Designing a nanobody against an ATP synthase delta/epsilon domain

The target is the ATP synthase F1 complex delta/epsilon subunit N-terminal domain-containing protein from the Parcubacteria group.

Target sequence: MLRLIVAQVDKTLFEGEITQVTCPGEMGDLTVLSHHAPLVTPLRAGELKIVDHEGVETYIKVTGGILEVGSNTATILL

Starting nanobody, numbered sequentially along the chain: QVQLVESGGGSVQPGESLRLSCQASGRIVDFDAMAWYRQAPGKQRELVARITSGGRIKYGDSAWGRFTISRDNTRNTVYLQMTSLNVEDTAVYYCNGERYIPGPNPATIFYWGRGTQVTVSS

Predicted starting complex, target first:
Amino acid sequence: MLRLIVAQVDKTLFEGEITQVTCPGEMGDLTVLSHHAPLVTPLRAGELKIVDHEGVETYIKVTGGILEVGSNTATILL
Amino acid sequence: QVQLVESGGGSVQPGESLRLSCQASGRIVDFDAMAWYRQAPGKQRELVARITSGGRIKYGDSAWGRFTISRDNTRNTVYLQMTSLNVEDTAVYYCNGERYIPGPNPATIFYWGRGTQVTVSS
């Protein structure tokens, strides 16, 4: 499981345990799963696709942001 | 997080009616729009009906004249009343919610349910 937070400065848009998130990276979409290597990368305008442990999908259309991946965590700041 | 749970699907014969329900775990007045979509095998997901928080309604071509979307804000439920069903209406029906988040970096969140199967058999 991967803990995901998607937030603006002081407003949480999504928080929870997920199986994967697909993000619009500069060089194309990137998908983060549990145990992904650490990274920090800017995001382009596009959609986040969030899949939880039951397979339920949440999409967030964004204009940009920063993805930070840590140990079984991912934080997306918009 | 918001959860959308569909119910009311099932198997029916042509000409019969079904009423689908979508229960939200949060308040549906907090959504800018709620909608029903459907997806038949081998086809793309298509809009069936959409209702805004202000009450404006749009129907997809396949639903016009036969289906009615409505909402109950006190029960946090959106309904799809389907009448005069035919075989072409066989599909998984999905509840959808849209929430617009304004600000300098605006975002739109789209919530989906898991779907409920509707089967119309001749």
């Amino acid at each position: 499981m991967l803990r995901l937070i998607v937030a603006q400065v002081d407003k949480t848009l999504f928080e929870g345990e997920i199986t994967q998130v697909t993000c619009p990276g500069e060089m194309g979409d990137l998908t983060v799963l549990s145990h992904h290597a650490p990274l920090v990368t800017p995001l382009r305008a596009g959609e986040l696709k969030i899949v939880d442990h039951e397979g339920v999908e949440t999409y967030i259309k964004v204009t940009g942001g920063i993805l930070e991946v840590g140990s079984n965590t991912a934080t997306i700041l918009l | 997080q918001v959860q959308l749970v569909e119910s009311g699907g099932g198997s029916v014969q042509p000409g019969e009616s079904l009423r689908l329900s979508c229960q939200a775990s949060g308040r549906i007045v907090d959504f800018d729009a709620m909608a029903w979509y459907r997806q038949a095998p081998g086809k793309q997901r298509e809009l069936v009906a959409r209702i805004t928080s202000g009450g404006r309604i749009k129907y997809g071509d396949s639903a016009w004249g036969r289906f009615t979307i409505s909402r109950d804000n006190t029960r946090n439920t959106v309904y799809l009343q389907m009448t005069s069903l035919n075989v072409e209406d066989t599909a998984v029906y999905y509840c959808n919610g849209e929430r617009y988040i304004p600000g300098p970096n605006p975002a739109t969140i789209f919530y989906w349910g898991r779907g409920t199967q509707v089967t119309v058999s001749s």

Every structure here is modeled, and every verdict on binding is a prediction drawn from those models, not a measurement.

What happens when T108N puts asparagine in place of threonine in the nanobody's CDR3 loop? The variant is predicted to bind far worse. In the starting design, T108 pairs its backbone with that of target K61, as neighboring strands do in a sheet; with asparagine, no reliable complex emerges. Asparagine is less suited to an extended strand, which may undermine that pairing. The starting design remains the incumbent, the best so far.

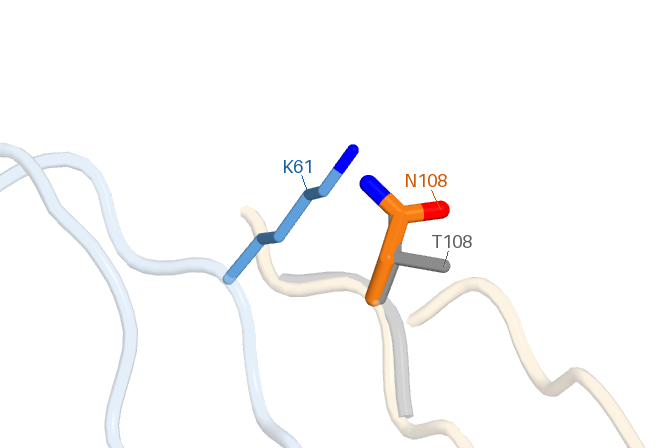
T108N beside target K61, with the old side chain in gray, the new one in orange and the target in blue. Throughout, dashed lines are the polar contacts of just the one model drawn; some don't hold up in repeat predictions, and the text doesn't count them.

How does CDR3 take F110S+Y111W, which shrinks one side chain and enlarges the next? Predicted binding is much worse. Binder F110 lies against target Y59 and hydrogen bonds to its backbone, while binder Y111 only grazes target T58. The variant cannot be placed with confidence. Serine gives up an aromatic surface and tryptophan demands more room, so either could be responsible.

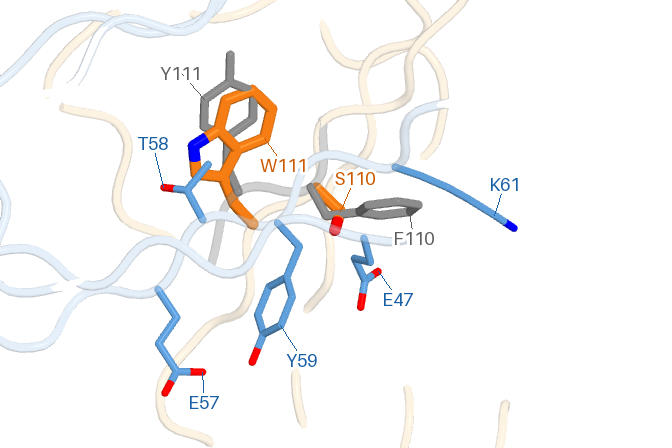
F110S+Y111W among target E47, E57, T58, Y59 and K61.

What about N105D+I109N, a more polar version of the same loop? This pair is also predicted to bind far worse. Binder N105 makes a backbone hydrogen bond to target Q8 and rests on L78, and binder I109 sits against target L13 and I60. No dependable arrangement replaces these contacts. An amide is plausibly a poor partner for those oily side chains, though the new charge at 105 may contribute.

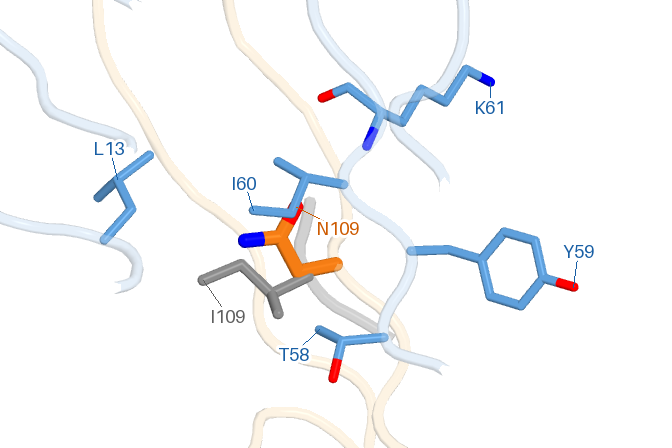
I109N laid onto the earlier design's pose, near target L13, Y59 and I60.

Suppose the phenylalanine moves along CDR3, through T108F+F110I? The result is predicted to bind worse. In the incumbent, these positions pair with the backbone of target K61 and Y59, but the variant's placement is uncertain. Both new residues suit a strand, so losing the ring against target Y59 is a reasonable suspect, although this round cannot separate the mutations.

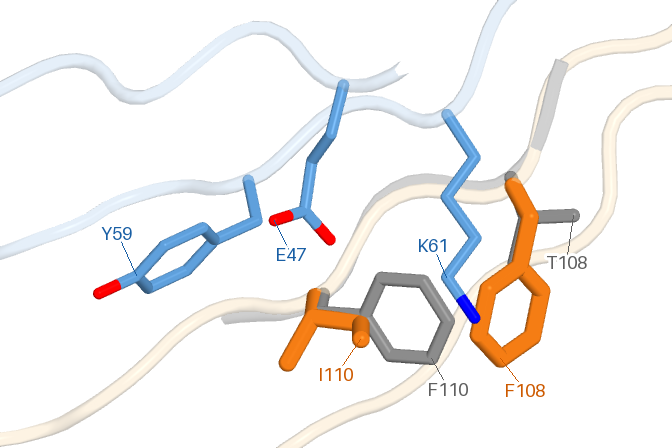
T108F+F110I with target E47, Y59 and K61.

What does positive charge do, introduced as N105R+I109R? It makes predicted binding far worse. Binder N105 meets target Q8 and L78, and binder I109 covers target L13 and I60, whereas the arginine variant finds no convincing position. Burying a charge against leucine and isoleucine is costly, which points toward position 109 without proving it.

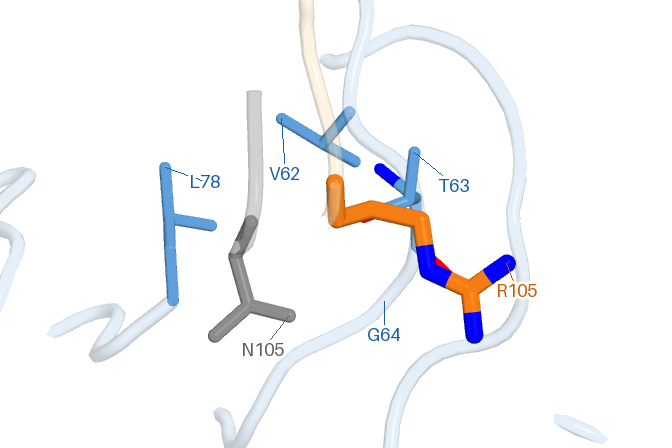
N105R laid onto the earlier design's pose, beside target V62, T63, G64 and L78.

And if the loop gains aromatic bulk, with A107W+I109F? Again the design is expected to bind much worse. Binder A107 lightly touches a mostly hydrophobic patch formed by target L13, I60, K61, V62 and L78, and binder I109 leans on part of it. The model cannot settle the variant there. The rings match the patch's chemistry, so their size or shape is the likelier problem.

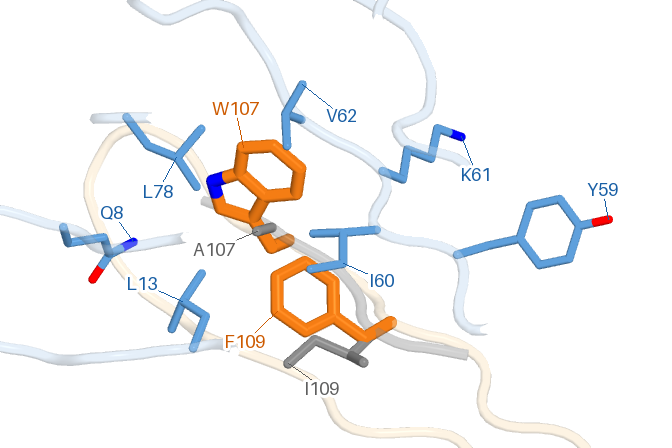
A107W+I109F laid onto the earlier design's pose, among target L13, I60, V62 and L78.

Where does N105D+F110H leave the design? It is predicted to bind far worse, and the starting design stays the incumbent. The contacts of binder N105 with target Q8 and L78, and of binder F110 with target Y59, have no trustworthy counterpart in the variant. Histidine offers a smaller, more polar ring, and aspartate brings charge near a leucine; either may matter.

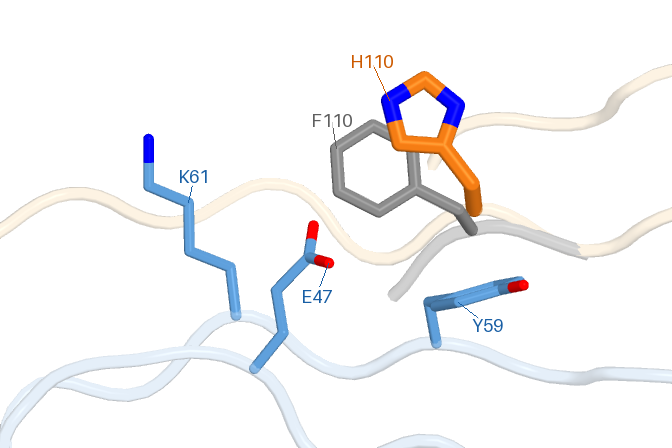
F110H laid onto the earlier design's pose, with target E47, Y59 and K61.

What comes of A107V, which adds two methyl groups in CDR3? The variant is predicted to bind far better and becomes the incumbent. Where alanine only brushed the hydrophobic patch, valine packs against target L13, probably filling space that alanine left empty. The gain comes even though binder N105 loses its packing with target L78, and binder P106 with target T63.

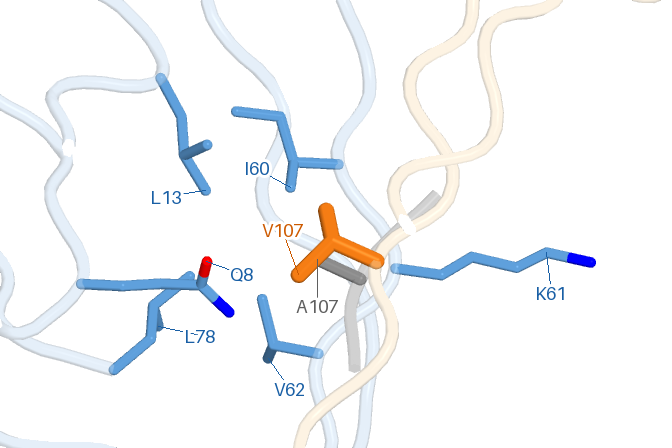
A107V surrounded by target Q8, L13, I60, K61, V62 and L78.

With V107 carried forward, how does F110P fare? Its predicted binding is much worse. Binder F110 now lies against target Y59 and K61 and still pairs with the Y59 backbone, but the proline variant has no well-defined complex. Proline lacks an amide hydrogen and constrains the chain, so it probably disrupts strand pairing as well as removing the aromatic surface.

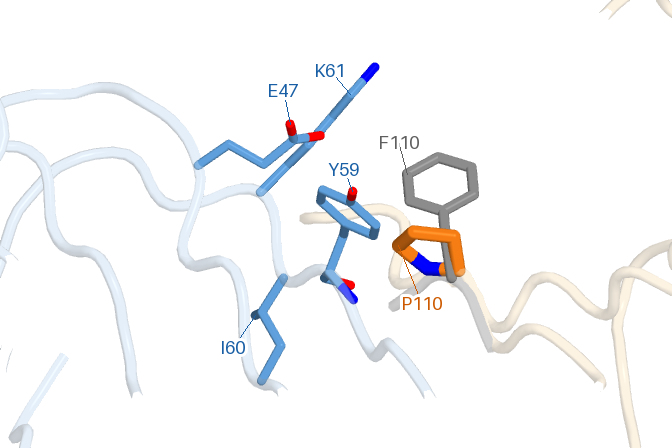
F110P laid onto the earlier design's pose, near target E47, Y59, I60 and K61.

What if position 107 grows again, through V107F? The design is predicted to bind far worse. Valine's contact with target L13 gives way to an uncertain placement. Together with the earlier tryptophan variant, this suggests a shallow site that alanine underfills, valine fits and an aromatic ring overcrowds.

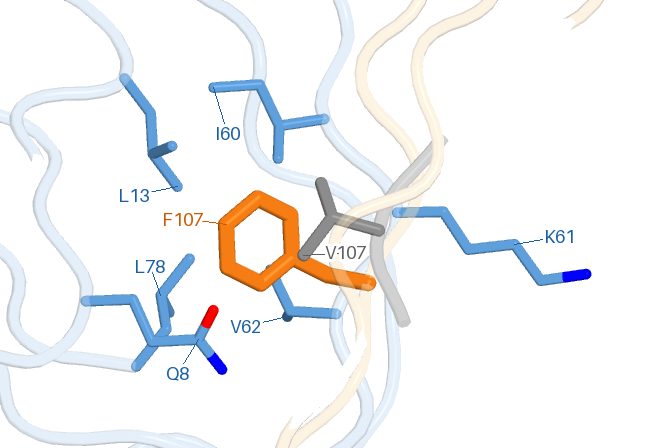
V107F amid target Q8, L13, I60, K61, V62 and L78.

Does the target notice I109L, an exchange of isomers? It does: predicted binding is far worse. Binder I109 nestles against target I60, while the leucine version cannot be docked reliably. Size and hydrophobicity hardly change, so shape is the likely cause. Isoleucine branches next to the backbone, a feature that favors strands and that leucine, asparagine, arginine and phenylalanine all lack.

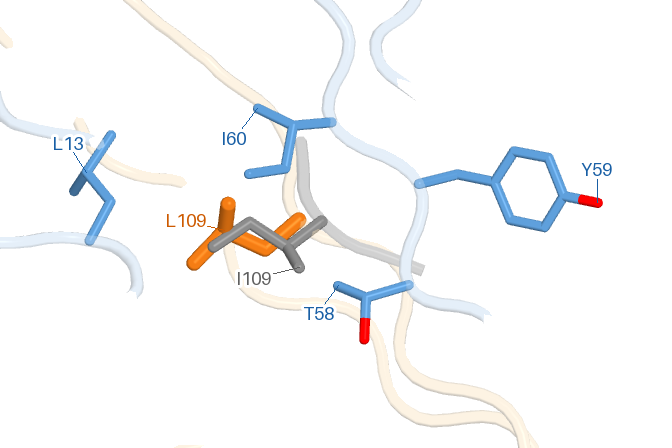
I109L next to target L13, T58, Y59 and I60.

At the end of CDR3, what does Y111L do? This variant is expected to bind much worse. In the incumbent, binder Y111 rests against target T58; with leucine, the model offers no credible bound structure. Leucine stays hydrophobic but supplies neither the flat ring nor the hydroxyl, and either loss could count.

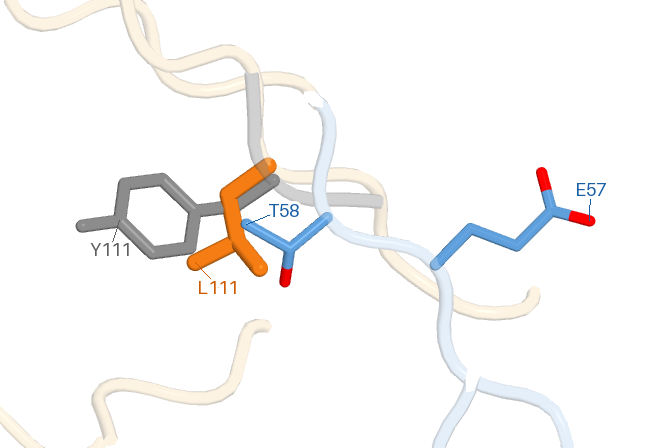
Y111L beside target E57 and T58.

Then what of Y111F, which keeps the ring and removes only the hydroxyl? It too is predicted to bind far worse. Phenylalanine might seem able to cover target T58 as tyrosine does, yet the complex becomes uncertain. The hydroxyl appears to matter, although the modeled contacts do not explain why.

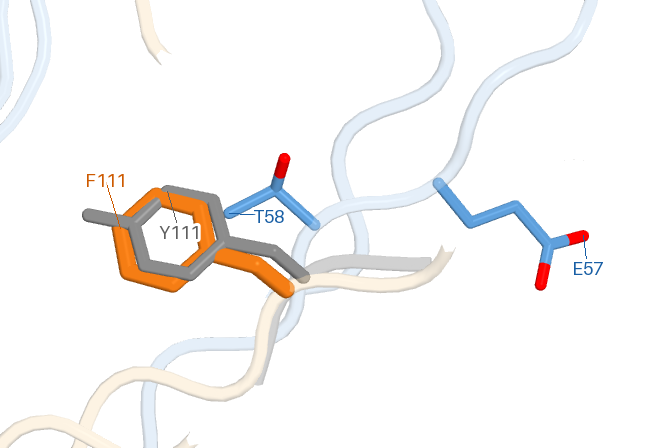
Y111F with target E57 and T58.

How about Y111T, with a hydroxyl but no ring? Predicted binding is again much worse. Tyrosine's packing on target T58 has no dependable replacement. Threonine holds its hydroxyl close to the backbone, so the position may need tyrosine's particular combination of reach, flat surface and polar tip.

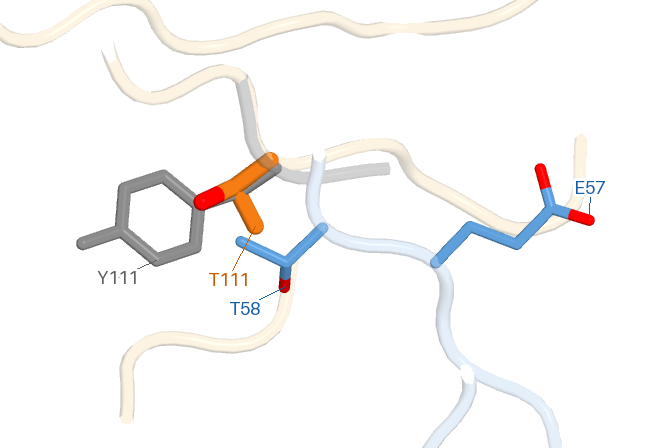
Y111T near target E57 and T58.

Does a more flexible loop change the answer, in P106G+Y111F? No, this pair is predicted to bind far worse than the incumbent. Binder P106 only skims target K61, binder Y111 lies on target T58, and the variant has no clear placement. Since Y111F alone already carries a large penalty, little can be learned about glycine except that it offers no rescue.

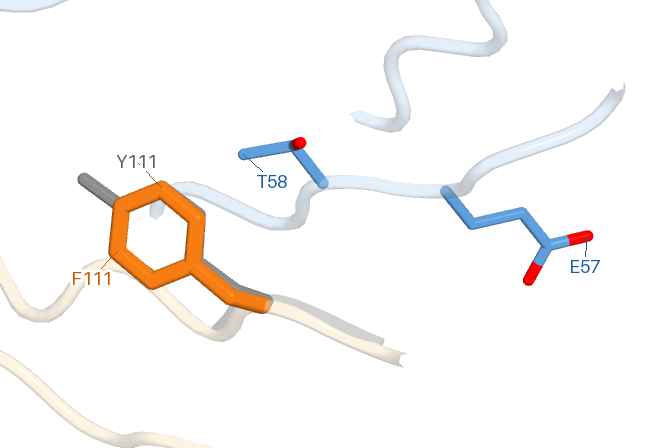
The Y111F mutation of this pair, alongside target E57 and T58.

What follows from N105K+F110R, two basic residues in CDR3? The design is predicted to bind better, and both mutations join V107 in the incumbent. Binder K105 keeps the backbone hydrogen bond to target Q8. Binder R110 preserves the backbone pairing and packing with target Y59, gives up packing on K61, and adds a salt bridge to E47. Elsewhere, binder P106 regains target T63, while binder I101 loses target K11. Arginine's long stem can lie along a ring while its charged tip reaches an acid, an attractive explanation, but neither mutation is tested alone.

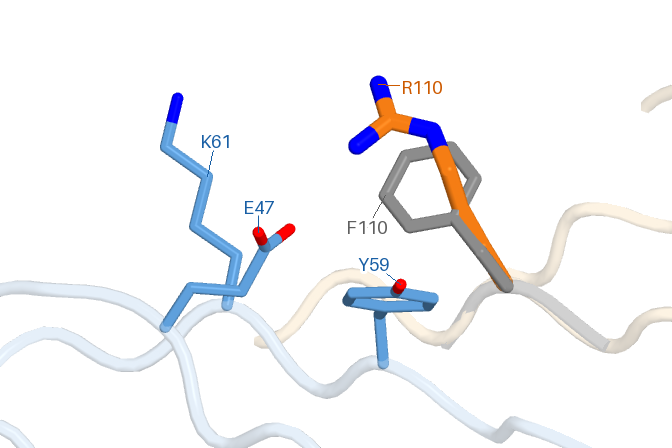
F110R with target E47, Y59 and K61.

Over in CDR1, what is the effect of R27K? The variant is predicted to bind about as well as the incumbent, which keeps its arginine. Binder R27 makes only glancing contact with target T12, and lysine makes no lasting contact at all. Exchanging like charges at the rim of the interface seems to matter little.

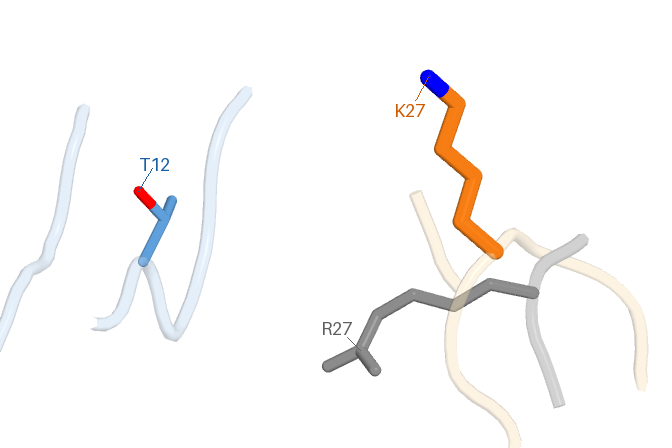
R27K near target T12.

Back in CDR3, how does T108Y turn out? It is predicted to bind better and is kept. Tyrosine makes the same backbone pairing with target K61 as threonine, so the contacts at this position do not explain the gain. Both residues favor strands more than asparagine does, and tyrosine may help steady the segment. The result also hints that the earlier T108F+F110I did not suffer simply from having a ring at 108, though the surrounding sequence differs.

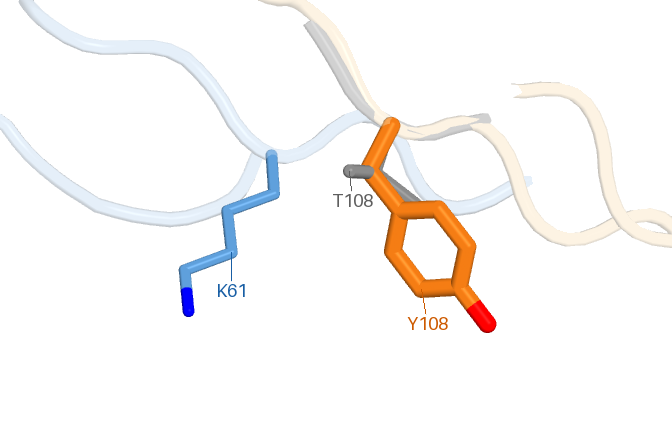
T108Y beside target K61.

The best design overall carries N105K+A107V+T108Y+F110R. It is predicted to bind far better than the starting nanobody, and its interface is modeled with confidence.

Final sequence: QVQLVESGGGSVQPGESLRLSCQASGRIVDFDAMAWYRQAPGKQRELVARITSGGRIKYGDSAWGRFTISRDNTRNTVYLQMTSLNVEDTAVYYCNGERYIPGPKPVYIRYWGRGTQVTVSS

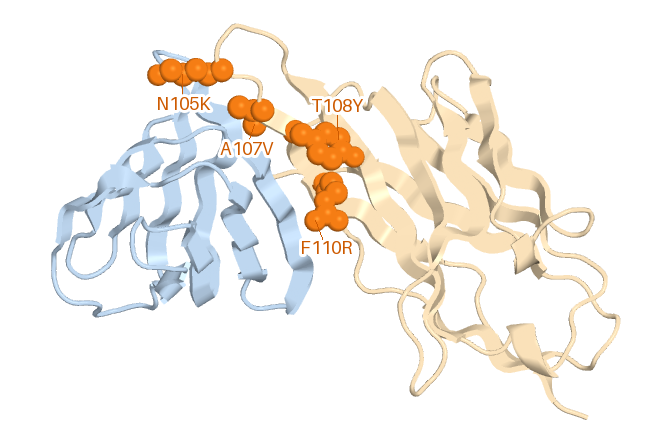
The whole final complex, with the target in pale blue, the binder in pale orange and the side chains that differ from the start as orange spheres.

So what does this target want from a binder? The predictions favor a chain that runs alongside its strand, with binder Y108, R110 and framework W112 pairing backbone to backbone with target K61, Y59 and E57. Hydrophobic side chains of closely fitted shape accompany that pairing: binder I101 and V107 on target L13, and binder I109 on target I60. Around this core, binder K105 and P106 meet target Q8 and T63. Farther out, binder Q1 touches target F14 and E15, binder R27 now hydrogen bonds to the backbone of target T12, and binder R114 rests on target V56.

Among the side chains tried, the predictions favor valine at 107, a strand-friendly tyrosine at 108, isoleucine at 109 and tyrosine at 111, against target T58. At 110 they favor arginine, tested together with lysine at 105, which both covers target Y59 and reaches E47. They argue against an aromatic ring at 107, asparagine at 108 and proline at 110, and against even seemingly mild exchanges such as leucine at 109 or phenylalanine at 111.